Q: What is the target, and where does the binder sit?

A: It is a phage gp6-like head-tail connector protein from Bacillota. A 69-residue minibinder lies against a mostly helical site, where hydrophobic side chains sit among charged and polar ones.

Q: The target sequence is: MSTDTILELVKAREGISSNVRDTYLLAIINGVIRELENEKSIALDEKDANHLMFIVDYTSWRYNNRDSDNMPRHLQYRLHNLIIQYREVPVNELE

The starting binder is: SRKELRKVLKTMLKFAQANDLEGFKRFASSVYREYEGDPDFVRDLTSYYDIFLSHLEDQLAAARRAASQ

Co-folded model of the target and the binder:
């Protein structure tokens, strides 16, 4: 997944003009990617604009709500759809 | 400049979040016209434009399928 593209879009969305927070933002971005791949079992595709746009929006939410577990309803809906559409196929189903 | 690119991207993100394909296309046309003399800016913008267009077209197709059922 192209983290440079994601970082630029997050900075644009949040109105961030400097590089001072880039390391922090990248940590959030990588955390979101790990959550989606490892905890939600989503097969992320770097060429899928819907995956990229969700990661941008979820990162922006975490950046603004670092202590909250109350993901907004519209993000919950998009996450649920990503899980249904793009979950990794279990090995026993491939046989 | 990078600052100008980010301002354009912020507005494109607003159209993407609103699922407003026609507004997105009108805004993009105006930006390409404004920056036609700056090929580096146009090149950098185009990679993001393609992402937003692909996302918006997919969202519209999904909405049309839902409406037809």
């Amino acid at each position: 997944m192209s983290t440079d593209t994601i970082l630029e879009l997050v900075k644009a969305r949040e109105g961030i003009s400097s590089n001072v927070r880039d390391t922090y933002l990248l940590a959030i971005i990588n955390g979101v990617i790990r959550e989606l791949e490892n905890e939600k079992s989503i097969a992320l595709d770097e060429k899928d604009a819907n995956h990229l746009m969700f990661i941008v929006d979820y990162t922006s939410w975490r950046y603004n709500n670092r202590d909250s577990d109350n993901m907004p309803r519209h993000l919950q809906y998009r996450l649920h759809n990503l899980i249904i559409q793009y979950r990794e196929v279990p090995v026993n189903e491939l046989e | 400049s990078r600052k100008e690119l980010r301002k354009v991207l912020k507005t494109m993100l607003k159209f993407a979040q609103a699922n407003d394909l026609e507004g997105f296309k009108r805004f993009a046309s105006s930006v390409y016209r404004e920056y036609e003399g700056d090929p580096d800016f146009v090149r950098d913008l185009t990679s993001y434009y393609d992402i937003f267009l692909s996302h918006l077209e997919d969202q519209l197709a999904a909405a049309r399928r839902a409406a037809s059922q």

How should I read the comparisons?

A: Every structure, and every rise, fall or tie, is a computed estimate, not a measurement. Each variant is made from and compared with the incumbent, the best design so far.

Q: Binder Leu13, in helix 1, touches target Arg13 and Met53. What does L13I do?

A: It ranks about level, so leucine stays. Isoleucine keeps target Arg13 and trades Met53 for Leu9 and Ala12, apparently an even exchange.

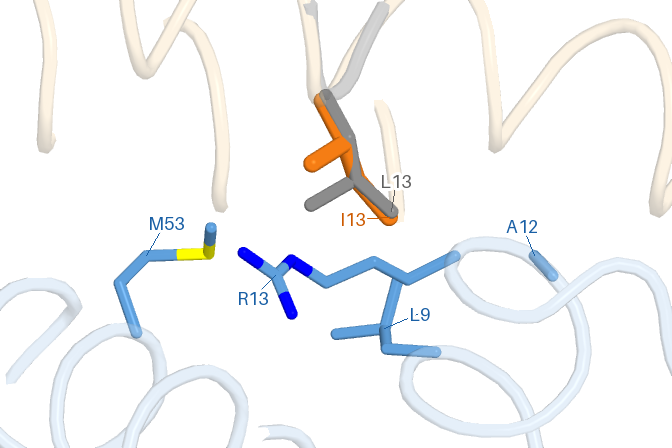
L13I is shown with the old side chain gray, the new one orange, and target Leu9, Ala12, Arg13 and Met53 blue. Throughout, dashed lines are the polar contacts of just the one model drawn; the text goes by what most predictions agree on, which may be fewer bonds.

Q: In helix 3, binder Ile51 rests against target Ala49 and Leu52. What about I51Y?

A: The variant ranks lower and is dropped. It has no reliable predicted placement, so contacts cannot explain the result.

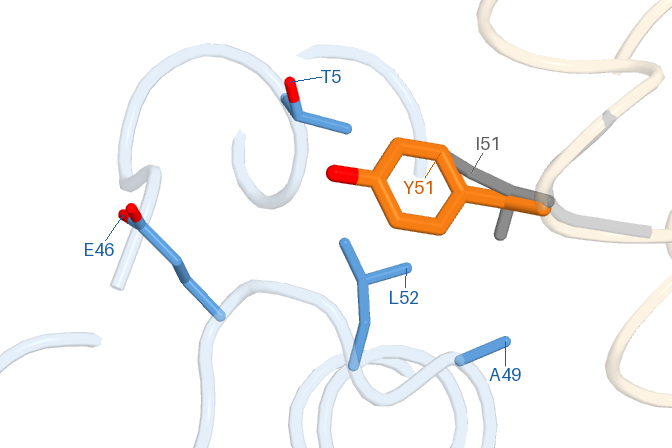
I51Y is shown with target Thr5, Glu46, Ala49 and Leu52.

Q: Binder Arg2, in helix 1, forms a salt bridge with target Glu8. How does R2T fare?

A: The ranking hardly moves, and arginine stays. Threonine makes no lasting contact, and binder Ile51 loses target Ala49. The bridge seems dispensable, perhaps because binder Arg6 also pairs with Glu8.

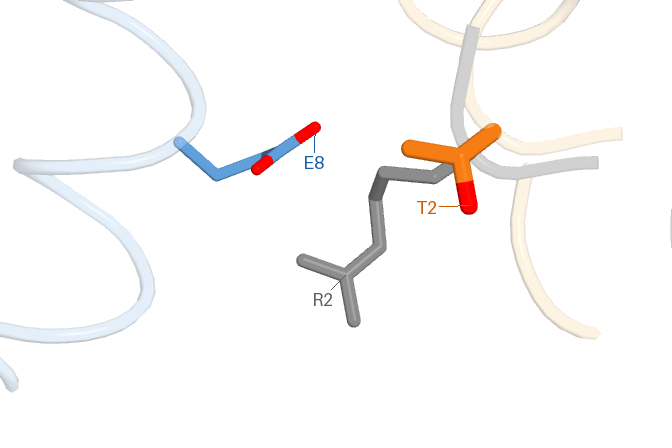
R2T is shown with target Glu8.

Q: Binder His55, in helix 3, hydrogen-bonds to target Asn50 and touches Met53. And H55Y?

A: It ranks higher and becomes the incumbent. Tyrosine lies against target Ala49, Asn50 and Met53. Its broader ring probably repays the loss of both the hydrogen bond and binder Ile51's contact with Ala49.

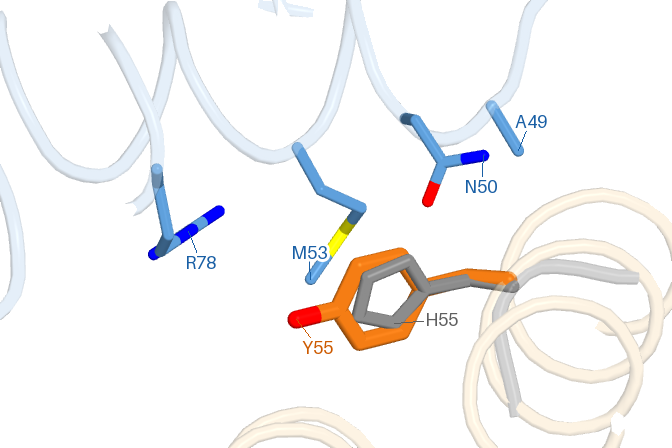
H55Y is shown with target Ala49, Asn50, Met53 and Arg78.

Q: What if Y55Q replaces that ring over target Ala49, Asn50 and Met53?

A: That ranks far lower, so tyrosine stays. No dependable complex emerges, and a flexible, polar amide is likely a poor substitute for a flat packing surface.

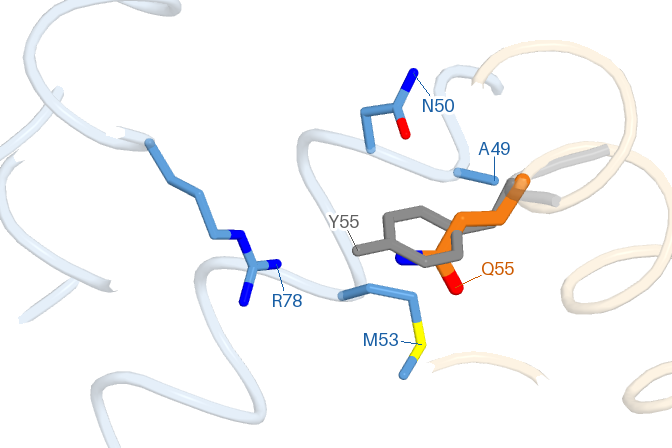
Y55Q is shown with target Ala49, Asn50, Met53 and Arg78.

Q: Binder Ile51 now touches just target Leu52. What comes of I51E?

A: It ranks much lower and is discarded. Its placement is uncertain, but a charge beside that leucine would plausibly be costly to bury.

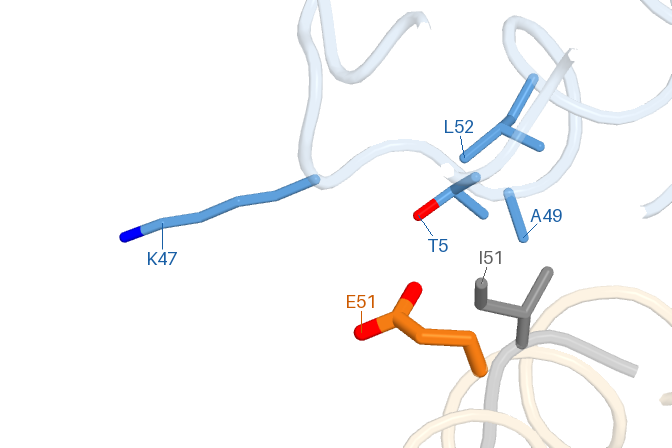
I51E is laid onto the earlier design's pose beside target Thr5, Lys47, Ala49 and Leu52.

Q: Binder Tyr48, in helix 3, covers target Thr5, Glu8 and Leu9. How does Y48N compare?

A: It ranks far below the incumbent, which stays. The prediction settles on no clear arrangement; asparagine is probably too short and polar to cover this stretch of helix.

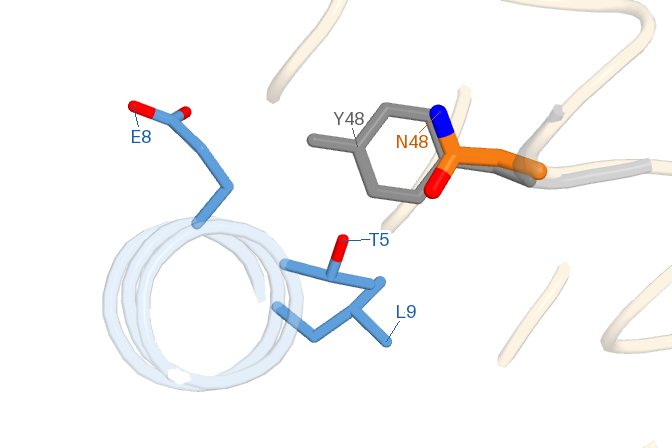
Y48N is laid onto the earlier design's pose beside target Thr5, Glu8 and Leu9.

Q: Also in helix 3, binder Phe52 contacts target Leu9 and Met53, while binder Gln59 hydrogen-bonds to target Asn50. What about F52Q+Q59L?

A: The pair ranks far lower and is dropped, with no trustworthy placement. Losing hydrophobic packing, the hydrogen bond or both could be responsible.

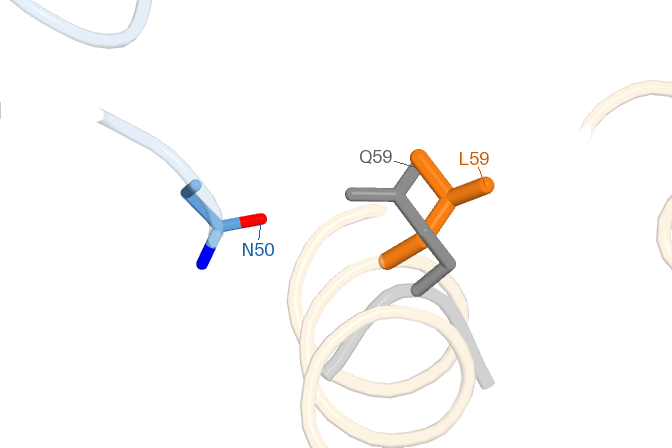
Q59L is laid onto the earlier design's pose beside target Asn50.

Q: Binder Lys10, in helix 1, touches target Ala12. What happens when it changes along with Tyr48, the ring over target Thr5, Glu8 and Leu9, in K10F+Y48E?

A: This ranks much lower, and neither mutation is kept. The geometry is unresolved. Glutamate might repel target Glu8, but its effect cannot be separated from the phenylalanine's.

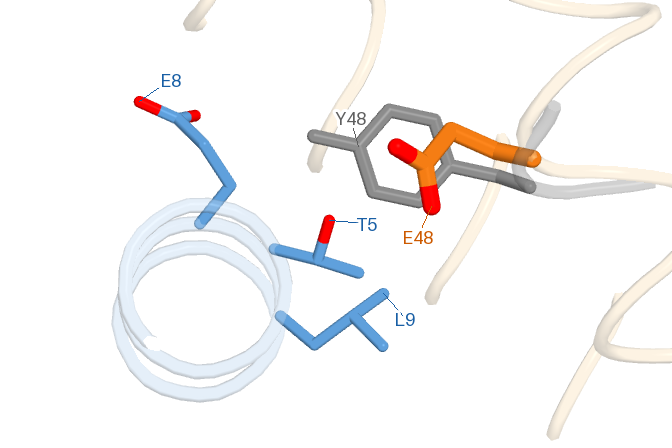
Y48E is laid onto the earlier design's pose beside target Thr5, Glu8 and Leu9.

Q: And Y48R alone, replacing the same ring?

A: Arginine ranks far lower, so tyrosine remains. No convincing complex is predicted. A charge complementary to target Glu8 apparently cannot replace the ring's packing.

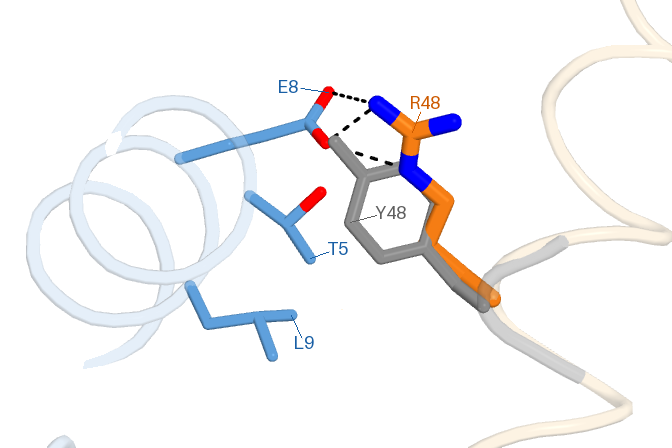
Y48R is shown with target Thr5, Glu8 and Leu9.

Q: Binder Arg6, in helix 1, lies along target Glu8, Lys11 and Ala12, forming a salt bridge with Glu8. What does R6K do?

A: It ranks lower and is set aside. Lysine loses the bridge and packing but remains near the like-charged target Lys11, and the two chains' Leu9 residues separate. Arginine's reach and broad tip seem to matter beyond its charge.

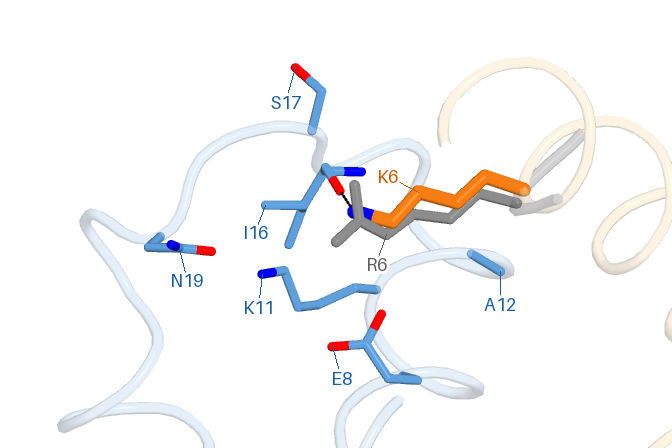
R6K is shown with target Glu8, Lys11, Ala12, Ile16, Ser17 and Asn19.

Q: In helix 1, binder Leu9 meets target Leu9 and Ala12, while binder Leu13 now meets target Leu9, Arg13 and Met53. How about L9W+L13M?

A: Together they rank far lower, so both leucines stay. The binder cannot be placed reliably. Tryptophan may crowd the target helix, though methionine could also contribute.

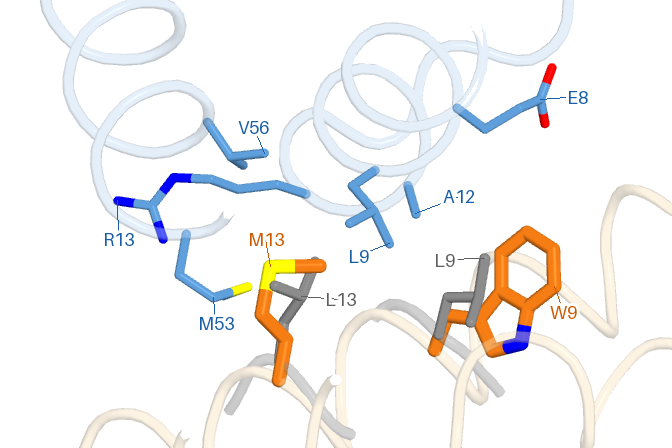
L9W+L13M is shown with target Glu8, Leu9, Ala12, Arg13, Met53 and Val56.

Q: Binder Lys25, in helix 2, has no persistent contact with the target. What follows from K25E?

A: The variant ranks lower and is dropped. Glutamate makes no lasting contact either. The two Leu9 residues lose touch, but the contacts do not explain why.

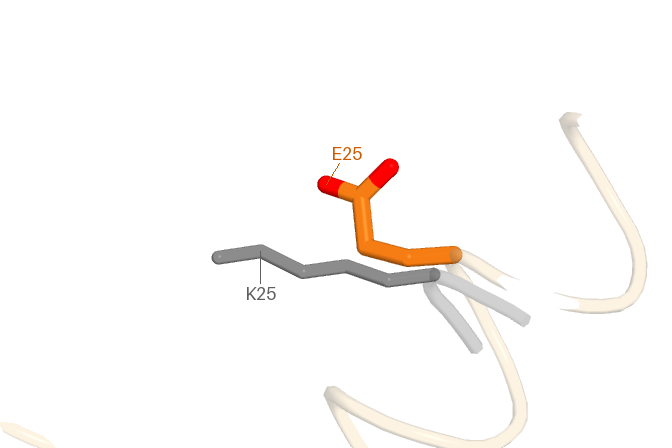
K25E is shown with no target residue near enough to draw.

Q: Binder Leu13 touches target Leu9, Arg13 and Met53. In helix 3, binder Asp58 hydrogen-bonds to target Asn50 and lies near target Asp48. What about L13F+D58S?

A: This ranks higher, and both mutations carry forward. Phenylalanine keeps leucine's partners and adds target Val56, while serine keeps the hydrogen bond without the like-charge encounter. Binder Leu9 loses target Leu9, and binder Tyr55 loses target Ala49. Fuller packing, reduced repulsion or both may explain the gain.

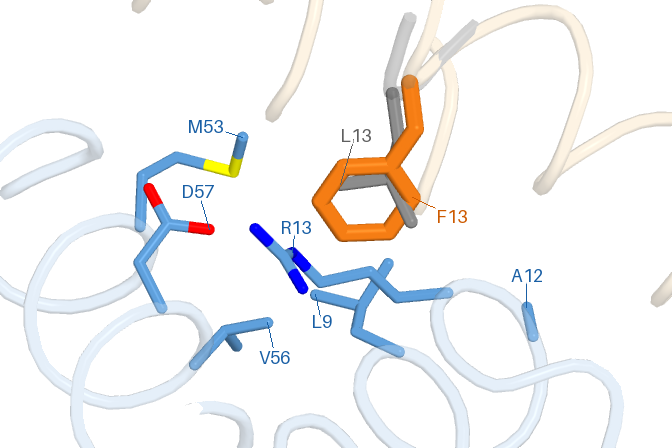
L13F is shown with target Leu9, Ala12, Arg13, Met53, Val56 and Asp57.

Q: With binder Phe13 against target Leu9, Arg13, Met53 and Val56, how does F13R fare?

A: It ranks far lower, so phenylalanine stays. The arginine forms a salt bridge with target Asp57 but lies against the like-charged target Arg13 and loses the three hydrophobic partners. Those costs probably dominate, even though binder Gln17 gains a hydrogen bond to target Asp57 and binder Tyr55 regains target Ala49.

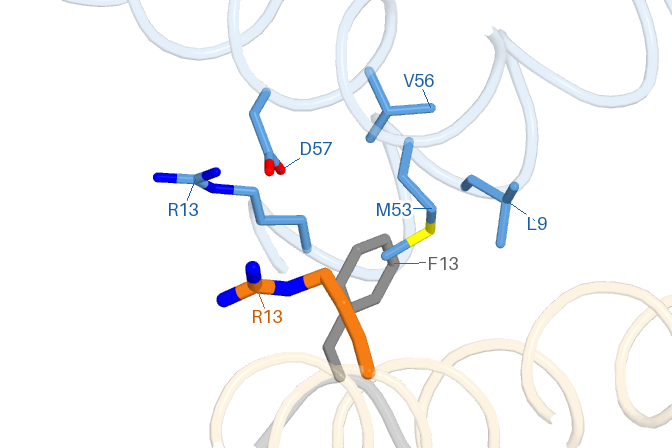
F13R is shown with target Leu9, Arg13, Met53, Val56 and Asp57.

Q: Binder Gln17, in helix 1, only grazes target Arg13. What does Q17D do?

A: Aspartate ranks higher and joins the incumbent. It forms a salt bridge with that arginine, likely turning a marginal contact into a useful attraction.

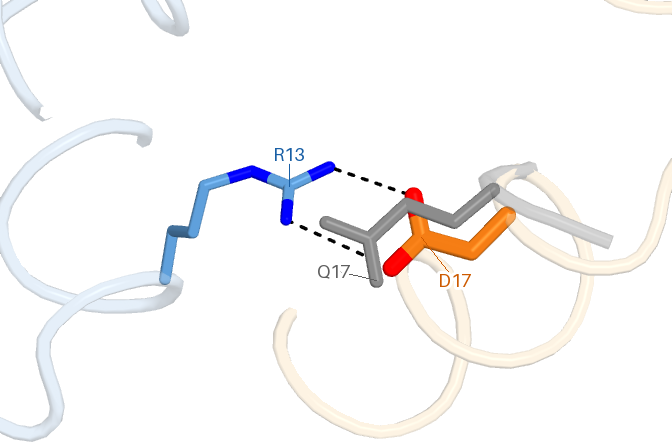
Q17D is shown with target Arg13.

Q: Binder Tyr48 covers target Thr5, Glu8 and Leu9, and binder Phe52 covers target Leu9 and Met53. And Y48E+F52V?

A: The pair ranks much lower and is discarded. Glutamate retains target Thr5 and Leu9, while valine only brushes that leucine. Binder Leu9 and Ile51 pick up target Leu9, and binder Phe13 trades target Val56 for Ala12. These shifts apparently cannot replace two rings, though neither mutation can be blamed alone.

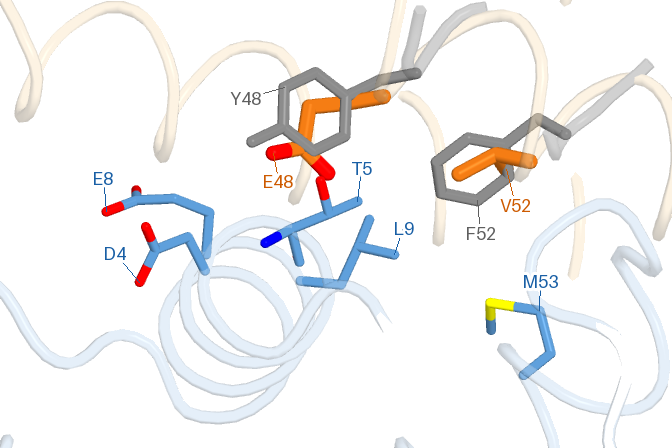
Y48E+F52V is shown with target Asp4, Thr5, Glu8, Leu9 and Met53.

Q: Binder Ile51 now contacts target Leu52 and Met53. What does I51Y do in this incumbent?

A: It roughly ties, so isoleucine stays. Tyrosine touches target Thr5, Glu46, Ala49 and Leu52 and hydrogen-bonds to Glu46's backbone, without a clear benefit. Since it ranks lower in the starting design, its effect seems to depend on the surrounding sequence.

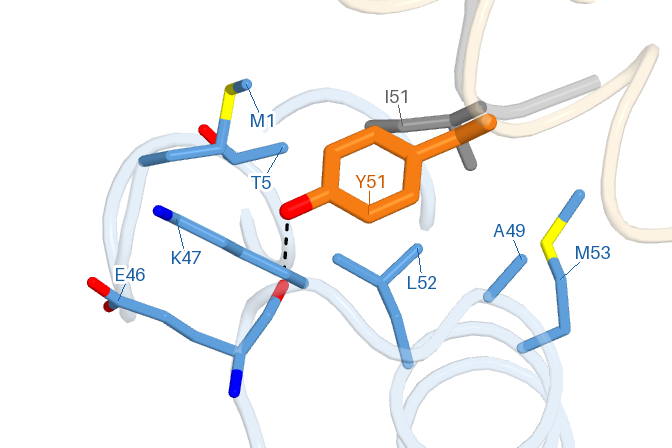
I51Y is shown with target residues including Thr5, Glu46, Ala49, Leu52 and Met53.

Q: What about Y48L, where binder Tyr48 spans target Thr5, Glu8 and Leu9?

A: Leucine ranks lower and is not kept. It reaches only target Leu9, which binder Leu9 also regains. Hydrophobicity alone seems insufficient without tyrosine's reach.

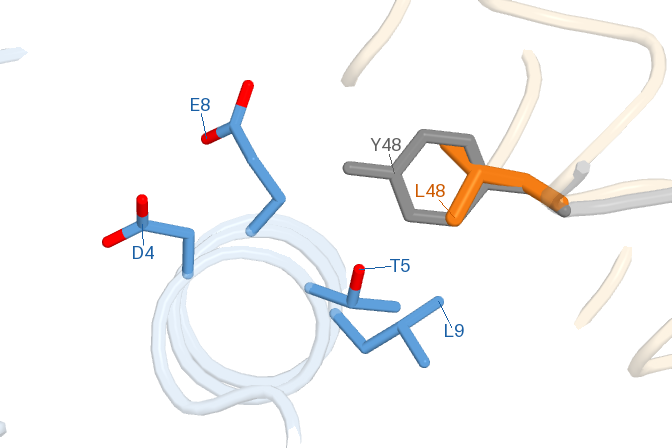
Y48L is shown with target Asp4, Thr5, Glu8 and Leu9.

Q: Which design ranks highest overall?

A: The one carrying L13F+Q17D+H55Y+D58S. It ranks far higher than the start, and its interface is predicted with confidence.

Its sequence is: SRKELRKVLKTMFKFADANDLEGFKRFASSVYREYEGDPDFVRDLTSYYDIFLSYLESQLAAARRAASQ

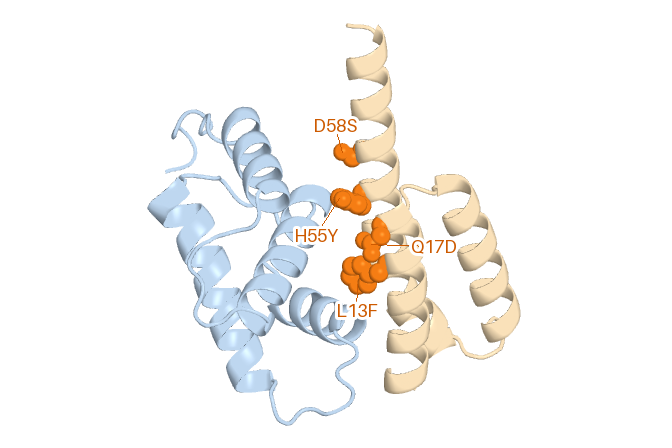
The whole final complex is shown with the target pale blue, the binder pale orange and side chains that differ from the start as orange spheres.

Q: What does this target want from a binder?

A: The predictions favor broad hydrophobic coverage around target Leu9 and Met53, supplied from helices 1 and 3 by aromatic Phe13, Tyr48, Phe52 and Tyr55, with aliphatic Leu9 and Ile51 alongside. They also favor matched polar partners: binder Arg6 for target Glu8, binder Asp17 for target Arg13, and binder Ser58 for target Asn50. The evidence at binder positions 9, 52 and 58 comes only from paired mutations.

They disfavor charge at binder positions 13, 48 and 51, amides replacing the tyrosines, leucine at 48, lysine at 6 and, for unclear reasons, glutamate at 25. A new salt bridge appears helpful when it adds to the hydrophobic packing, but not when it displaces it.